# Reshaping a nanobody against a fish GRAM domain protein

The target is a GRAM domain-containing protein from teleost fish, and the sequence used may be just one domain of it.

Target sequence: MALNRNHSQNGGVLINNGESVLRECKNVELSFTDFTSKTDLLKGTKKGSVYLTPYRMLFVSTNARDGLGSFMFPYYLMN

Starting nanobody: QVQLVESGGGLVQAGGSLRLSCAASGNIFSHSTWGWYRQTPGSQRELVATILRRRRSSAGNTNYVDSVKGRFTISGDNAKNTVYLQMSSLKPEDTAVYYCNLTELIFGIIFRISYWGQGTQVTVSS

Modelled complex:
Amino acid sequence: MALNRNHSQNGGVLINNGESVLRECKNVELSFTDFTSKTDLLKGTKKGSVYLTPYRMLFVSTNARDGLGSFMFPYYLMN
Amino acid sequence: QVQLVESGGGLVQAGGSLRLSCAASGNIFSHSTWGWYRQTPGSQRELVATILRRRRSSAGNTNYVDSVKGRFTISGDNAKNTVYLQMSSLKPEDTAVYYCNLTELIFGIIFRISYWGQGTQVTVSS
């Protein structure tokens, strides 16, 4: 997984060339039921957009004051 | 893009009834929790009722806050992507903005994605 590596200066999502977005969920609240003990960046409720690609889930925050600008979770880490 | 639209609010006298509806547009995941919340000015949103919806199941578990048990019923219609809150025996204390929430758990239970509606006002006069 990666923190703060998948957003542009303009707030867009950064993905690989040729990587398709299969689903976009704008104006959502995201929270983590896991990983919260490892970093304060993942605590609480985040407002932004979720993107699903064939390989990973991405989140891009819409709150400029949020320390988490983006979050990436590849599907191979699931389980 | 999932969007939630609430309807059915309004002004009603104490002892009356209202039925709230919340319709979702777009594709939702196979497991979702729908809920009704309410809020008065200066307070946090409070849970009123929840229903667990599964695409392959006609029945879902319901839960209610104690103050509405026996008076409110949450139900759903999978074919319409809609949930309802039937409110009966309304009291002035039920006056609030009522919000629909849809919460989806993805990748097991690791992530919660929540959508909120715009709210619908319910006003119960004495």

The site combines an exposed strand, around target Val28 to Phe32, with a nonpolar surface that includes Val50, Met57 and Phe73. The nanobody lays its CDR3 loop along this strand, while CDR1 reaches target Arg23. Numbering is sequential along each chain, with no antibody scheme.

All structures here are computed, as is every verdict on whether binding rises, falls or holds steady. Each design is made from, and compared with, the best one so far, called the template. Replacements always refer to the binder.

## 1. Position 113

I113G greatly reduces predicted binding. Ile113 in CDR3 rests against target Val28 and Val50, and with glycine the model finds no reliable pose. Losing that nonpolar side chain, and loosening the backbone, probably removes an anchor.

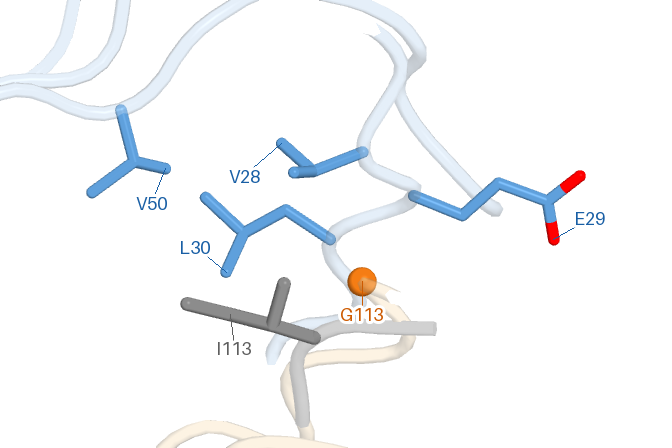
I113G near target Val28, Leu30 and Val50, with the old side chain gray, the new one orange and target residues blue. Only one of the repeated predictions is pictured each time, with dashes for its possible hydrogen bonds; the text goes by what most predictions agree on, which may be fewer bonds.

## 2. Positions 28, 109, 112 and 115

With I28R, I109K, R112N and Y115D, predicted binding is sharply reduced. No dependable complex emerges. Tyr115 covers target Cys25 and Val28 in the template, a job that suits charged aspartate poorly, though any of the four replacements could contribute.

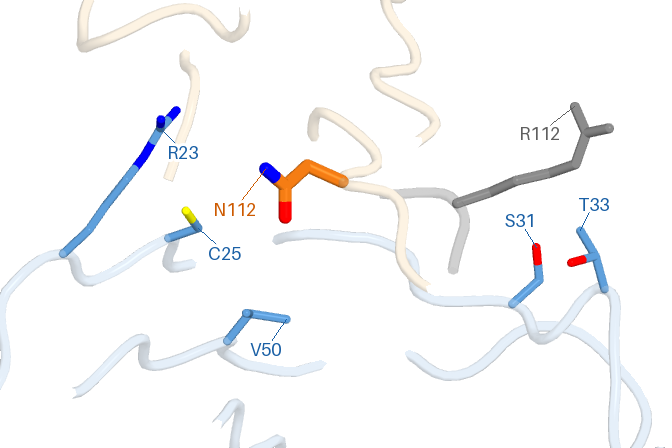
R112N near target Ser31 and Thr33, with the variant laid onto the earlier design's pose.

## 3. Positions 108, 110, 111 and 112

G108R, I110G, F111V and R112K together improve predicted binding, and this design becomes the template. Val111 keeps the phenylalanine's contacts with target Leu30, Phe32 and Met57, but not Phe71 or Phe73. Gly110 and Lys112 preserve backbone hydrogen bonds to target Thr33 and Ser31, while Arg108 has no lasting contact.

Binder Ile109 now reaches target Phe73 and Met78. Smaller neighbors may let the loop settle differently, but no single replacement can take the credit.

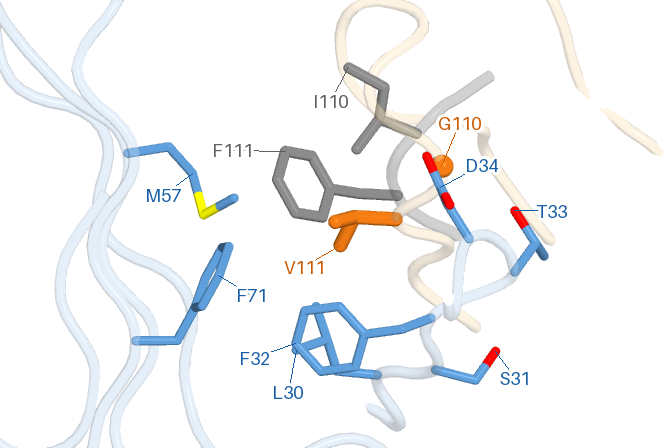
F111V and I110G beside target Leu30, Phe32, Thr33 and Met57.

## 4. Positions 28, 106, 113 and 114

Predicted binding is heavily reduced by I28Q, I106W, I113Y and S114H, and the pose becomes uncertain. Large aromatics replace the isoleucines that touch target Met57 (Ile106) and Val28 and Val50 (Ile113), so crowding is one possible cause.

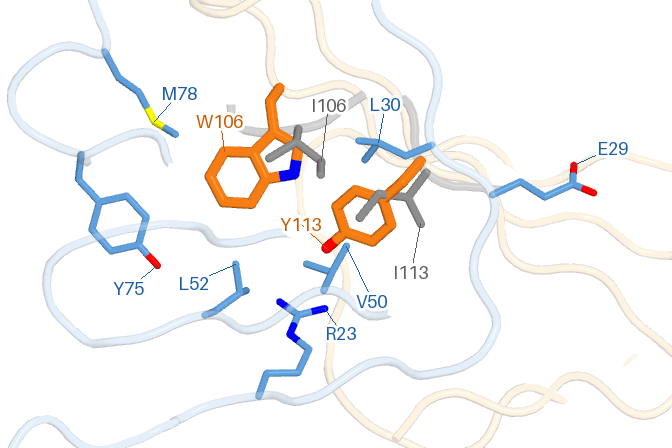
I113Y and I106W with target Leu30, Val50, Leu52 and Tyr75.

## 5. Position 111

V111D alone leaves predicted binding drastically reduced. Valine sits among target Leu30, Phe32 and Met57, whereas aspartate yields no convincing pose. Burying a charge there would mean stripping away its water with no partner to compensate.

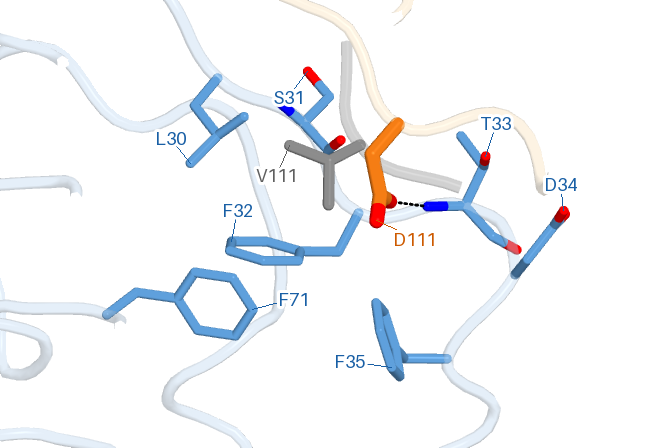
V111D near target Leu30, Phe32 and Phe71.

## 6. Position 106

I106L leaves predicted binding essentially unchanged. Leucine touches target Met57 just as isoleucine does, suggesting that the exact branching matters little here. The template keeps Ile106.

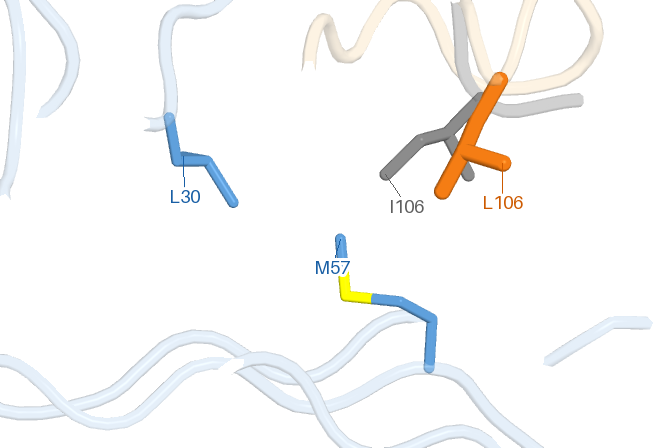
I106L beside target Leu30 and Met57.

## 7. Positions 29, 106, 114 and 115

Combining F29L, I106T, S114P and Y115W reduces predicted binding severely. No pose is trustworthy. Binder Ser114 pairs its backbone with target Glu29, and proline lacks the amide hydrogen that such pairing often needs. The other replacements alter contacts with target Leu52, Met57 and Val28, so the cause stays open.

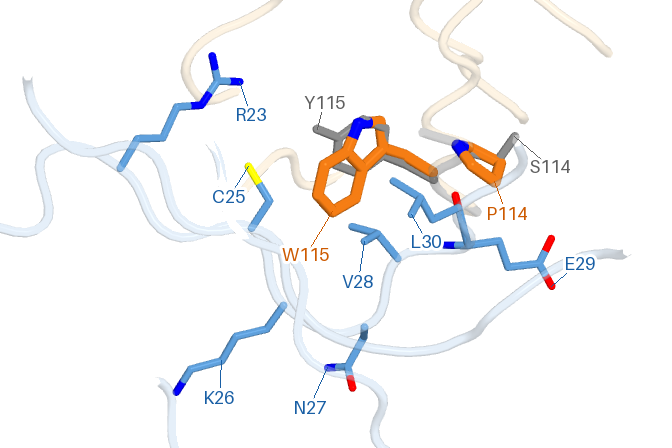
Y115W and S114P near target Cys25, Val28 and Glu29, with the variant laid onto the earlier design's pose.

## 8. Positions 109 and 114

After I109R and S114D, predicted binding is about unchanged, and the template stays. Arg109 leaves target Phe73 and Met78 for acidic Asp34, while binder Phe107 regains target Met57, perhaps offsetting the loss. Asp114 retains the backbone bond to target Glu29 despite their like charges.

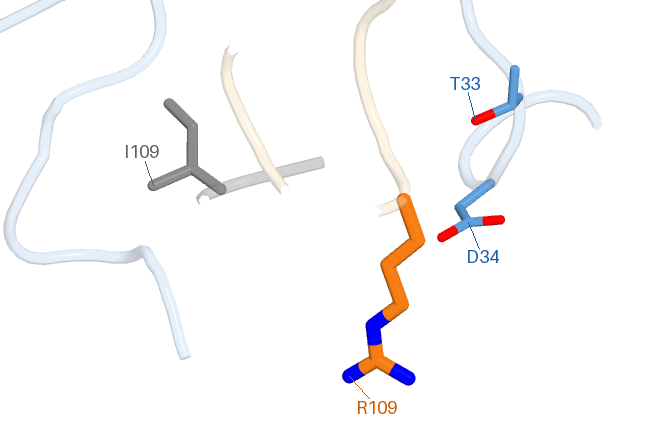
I109R near target Thr33 and Asp34, with the old binder laid onto the new pose.

## 9. Positions 108, 110, 111 and 114

R108H, G110P, V111T and S114N reduce predicted binding. His108 gains target Met78 and Asn79, and Pro110 gains Asp34, Phe35 and Phe73, although binder Phe107 loses target Tyr75 and Met78. Thr111 keeps valine's partners but brings a hydroxyl into nonpolar surroundings, which may be costly. New contacts do not guarantee a gain.

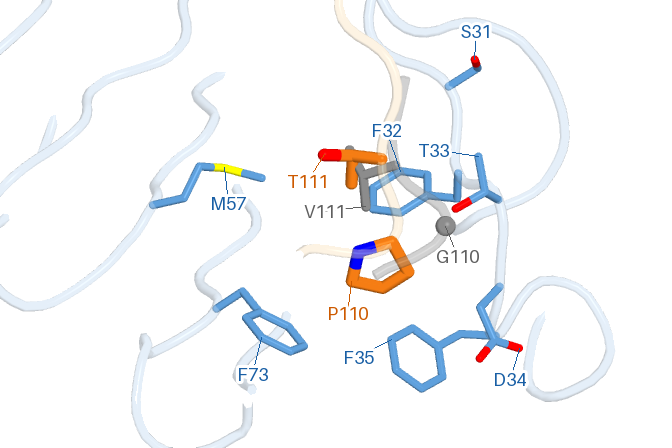
V111T and G110P near target Phe32, Thr33, Phe35 and Met57.

## 10. Positions 110 and 114

Predicted binding is reduced with G110S and S114R. Both positions keep their backbone bonds, to target Thr33 and Glu29 respectively, and Ser110 also touches target Asp34. The contacts offer no clear explanation.

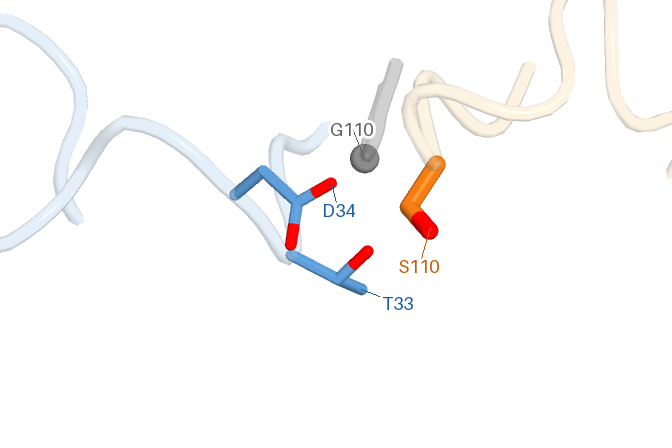
G110S beside target Thr33 and Asp34.

## 11. Positions 30, 32, 106 and 109

S30D, S32L, I106L and I109L improve predicted binding, and all four enter the template. Leu109 adds target Met57 and Tyr75 to isoleucine's Phe73 and Met78. Meanwhile, Leu106 lets go of target Met57, binder Phe107 releases Tyr75 and Met78, and the two CDR1 positions remain without stable contacts. Leucine's broader coverage of the nonpolar patch is a plausible cause, though it is not tested alone.

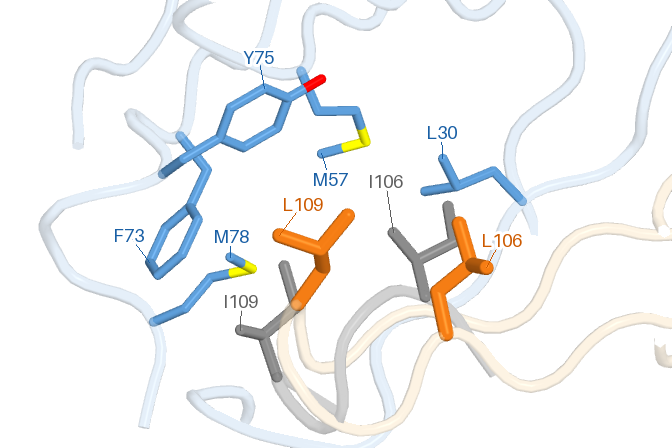
I109L and I106L with target Met57, Phe73, Tyr75 and Met78.

## 12. Positions 108, 109, 110 and 114

The combination R108K, L109A, G110A and S114N reduces predicted binding. Ala109 bonds to target Thr33 through its backbone but abandons leucine's patch, which binder Phe107 partly takes over. Lys108 moves from target Met78 to Asn79, Ala110 adds Phe35, and Asn114 keeps its backbone bond. The lost leucine packing may outweigh the additions.

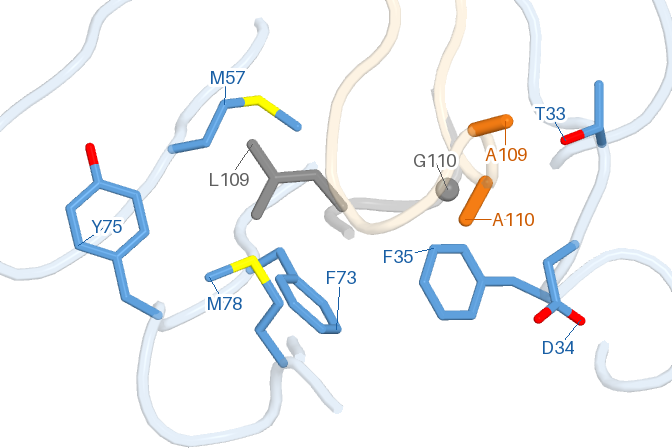
G110A and L109A near target Thr33, Phe35, Met57 and Phe73.

## 13. Positions 33 and 107

With T33E and F107P, predicted binding is improved, giving a new template. Binder position 33, in CDR1, has no persistent contact before or after. Pro107 only grazes target Thr33, replacing a phenylalanine that has already lost its partners. Proline might steady CDR3, but direct contacts do not explain the gain.

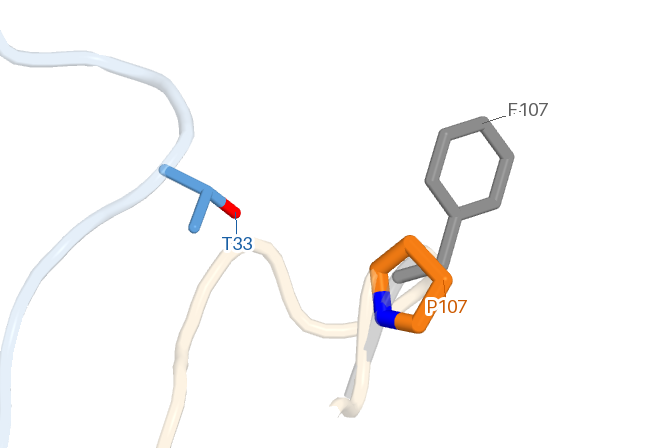
F107P near target Thr33.

## 14. Positions 27, 29, 108 and 111

N27S, F29L, R108G and V111Y greatly reduce predicted binding, leaving no credible pose. In the template, binder Asn27 and Phe29 both engage target Arg23, while Val111 nestles against target Leu30, Phe32 and Met57. Phenylalanine fits at 111 in the starting design, so tyrosine's bulk alone is an incomplete explanation. Its hydroxyl or the other replacements may matter.

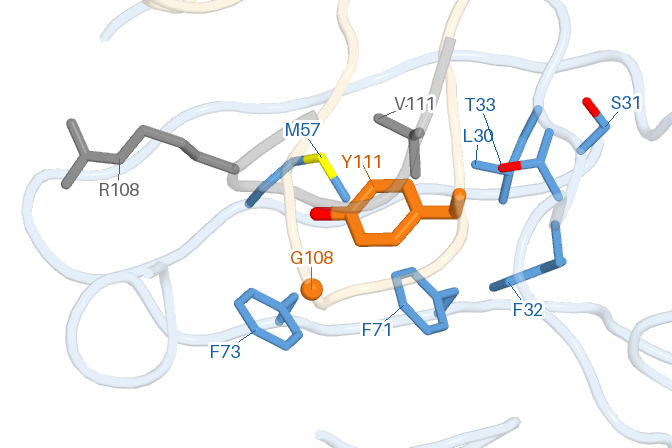
V111Y and R108G with target Leu30, Phe32, Met57 and Phe73.

## 15. Positions 27, 110, 111 and 115

Predicted binding is steeply reduced by N27L, G110R, V111L and Y115P. The nanobody adopts a different pose: Arg110 pairs with target Ser31 instead of Thr33 and Asp34, and Leu111 moves toward target Val28 and Val50. CDR3 appears to slip along the strand. Pro115 loses tyrosine's hold on target Arg23, Cys25 and Val28, and Leu27 only brushes Arg23.

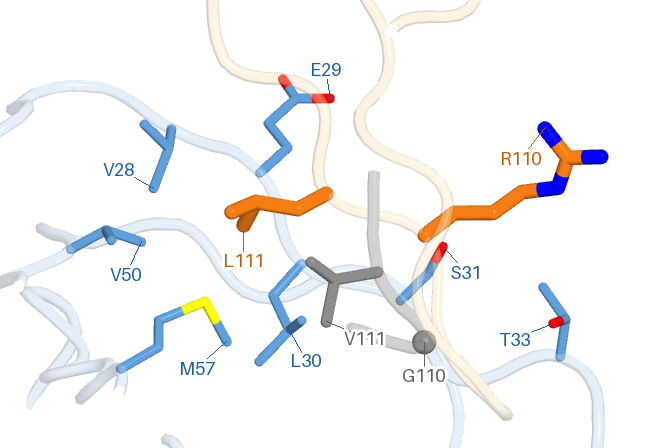
V111L and G110R near target Val28, Leu30, Ser31 and Val50.

## 16. Positions 111 and 115

V111S with Y115I strongly reduces predicted binding. The pose shifts, with Ser111 retaining only target Phe32 and Ile115 only Cys25. Binder Gln1 also slides from target Cys25 toward Glu24. Weakening two nonpolar anchors at once probably lets the nanobody drift.

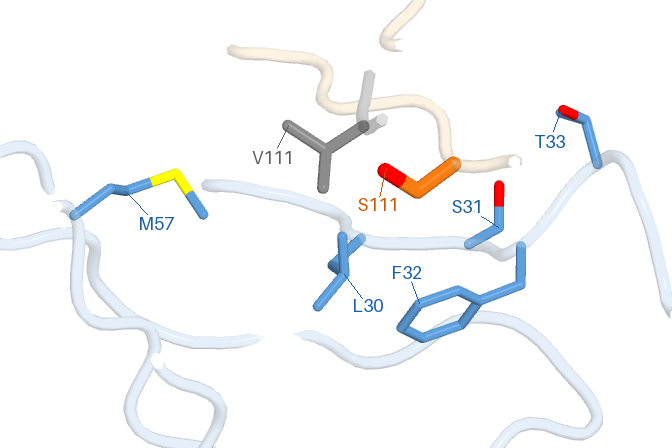
V111S beside target Leu30, Phe32 and Met57.

## 17. Positions 28, 108, 110 and 114

I28Y, R108A, G110Y and S114N leave predicted binding much reduced. Positions 28 and 108 have little contact either way, and Asn114 keeps its backbone bond. Tyr110 gains packing on target Asp34, Phe35 and Phe73, but its backbone bond to Asp34 disappears, as do those from binder Val111 to target Thr33 and binder Asn27 to target Arg23. The ring may disturb the alignment, though it is not isolated here.

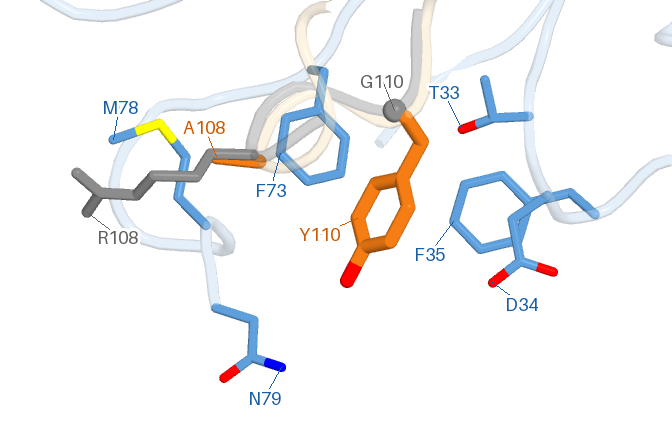
G110Y and R108A near target Asp34, Phe35, Phe73 and Met78.

## 18. Positions 28, 29, 111 and 113

Together, I28E, F29M, V111G and I113V reduce predicted binding. Gly111 hardly reaches the target, Val113 trades target Val28 and Val50 for Met57, and Met29 loses target Arg23 and Leu52. In the shifted pose, binder Leu106 and Pro107 find target Phe73, which may cushion the loss.

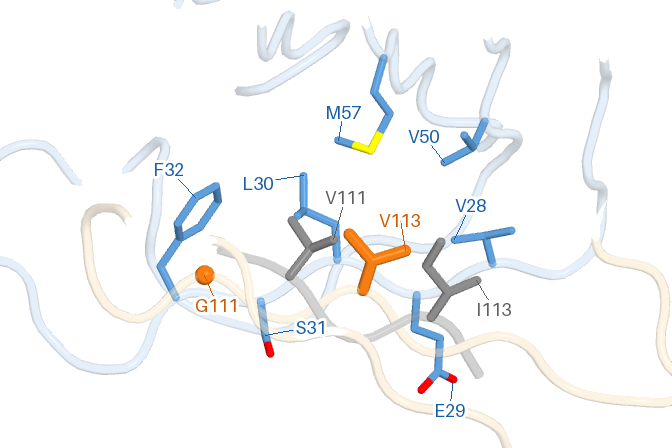
I113V and V111G with target Val28, Leu30, Phe32 and Val50.

## 19. Position 114

S114A improves predicted binding and is carried forward. The backbone bond to target Glu29 persists, so the serine hydroxyl appears dispensable. This replacement alone accounts for the gain, although the contacts do not reveal why.

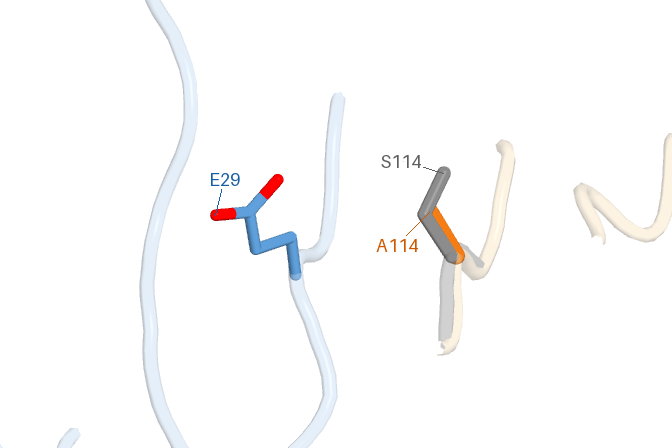
S114A beside target Glu29.

## What this target wants

Design 19 is the best overall, with a confidently modelled interface and predicted binding far better than at the start. It carries S30D, S32L, T33E, I106L, F107P, G108R, I109L, I110G, F111V, R112K and S114A.

Final sequence: QVQLVESGGGLVQAGGSLRLSCAASGNIFDHLEWGWYRQTPGSQRELVATILRRRRSSAGNTNYVDSVKGRFTISGDNAKNTVYLQMSSLKPEDTAVYYCNLTELLPRLGVKIAYWGQGTQVTVSS

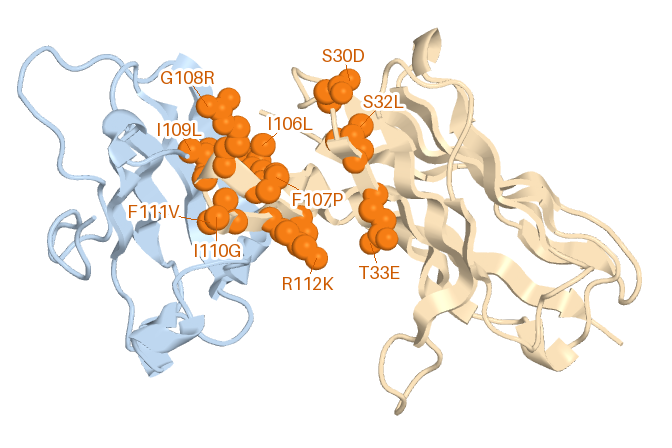
The final complex, with the target pale blue, the binder pale orange and side chains that differ from the start as orange spheres.

The predictions favor a CDR3 that pairs with the target's backbone through positions 110, 112 and 114, with nonpolar anchors alongside. Leu109 covers target Met57, Phe73, Tyr75 and Met78; Val111 meets Leu30, Phe32 and Met57; Ile113 meets Val28 and Val50; and Tyr115 covers Cys25 and Val28. Around them, binder Asn27, Phe29 and Glu104 engage target Arg23, the last through a salt bridge.

The favored design has glycine at 110, lysine at 112 and alanine at 114, while 106 accepts either isoleucine or leucine. The clearest things to avoid are a buried charge at 111 and removal of the side chain at 113. Evidence from combined replacements also argues against polar residues at 111, replacing Tyr115, and adding bulk at 110 just to gain contacts.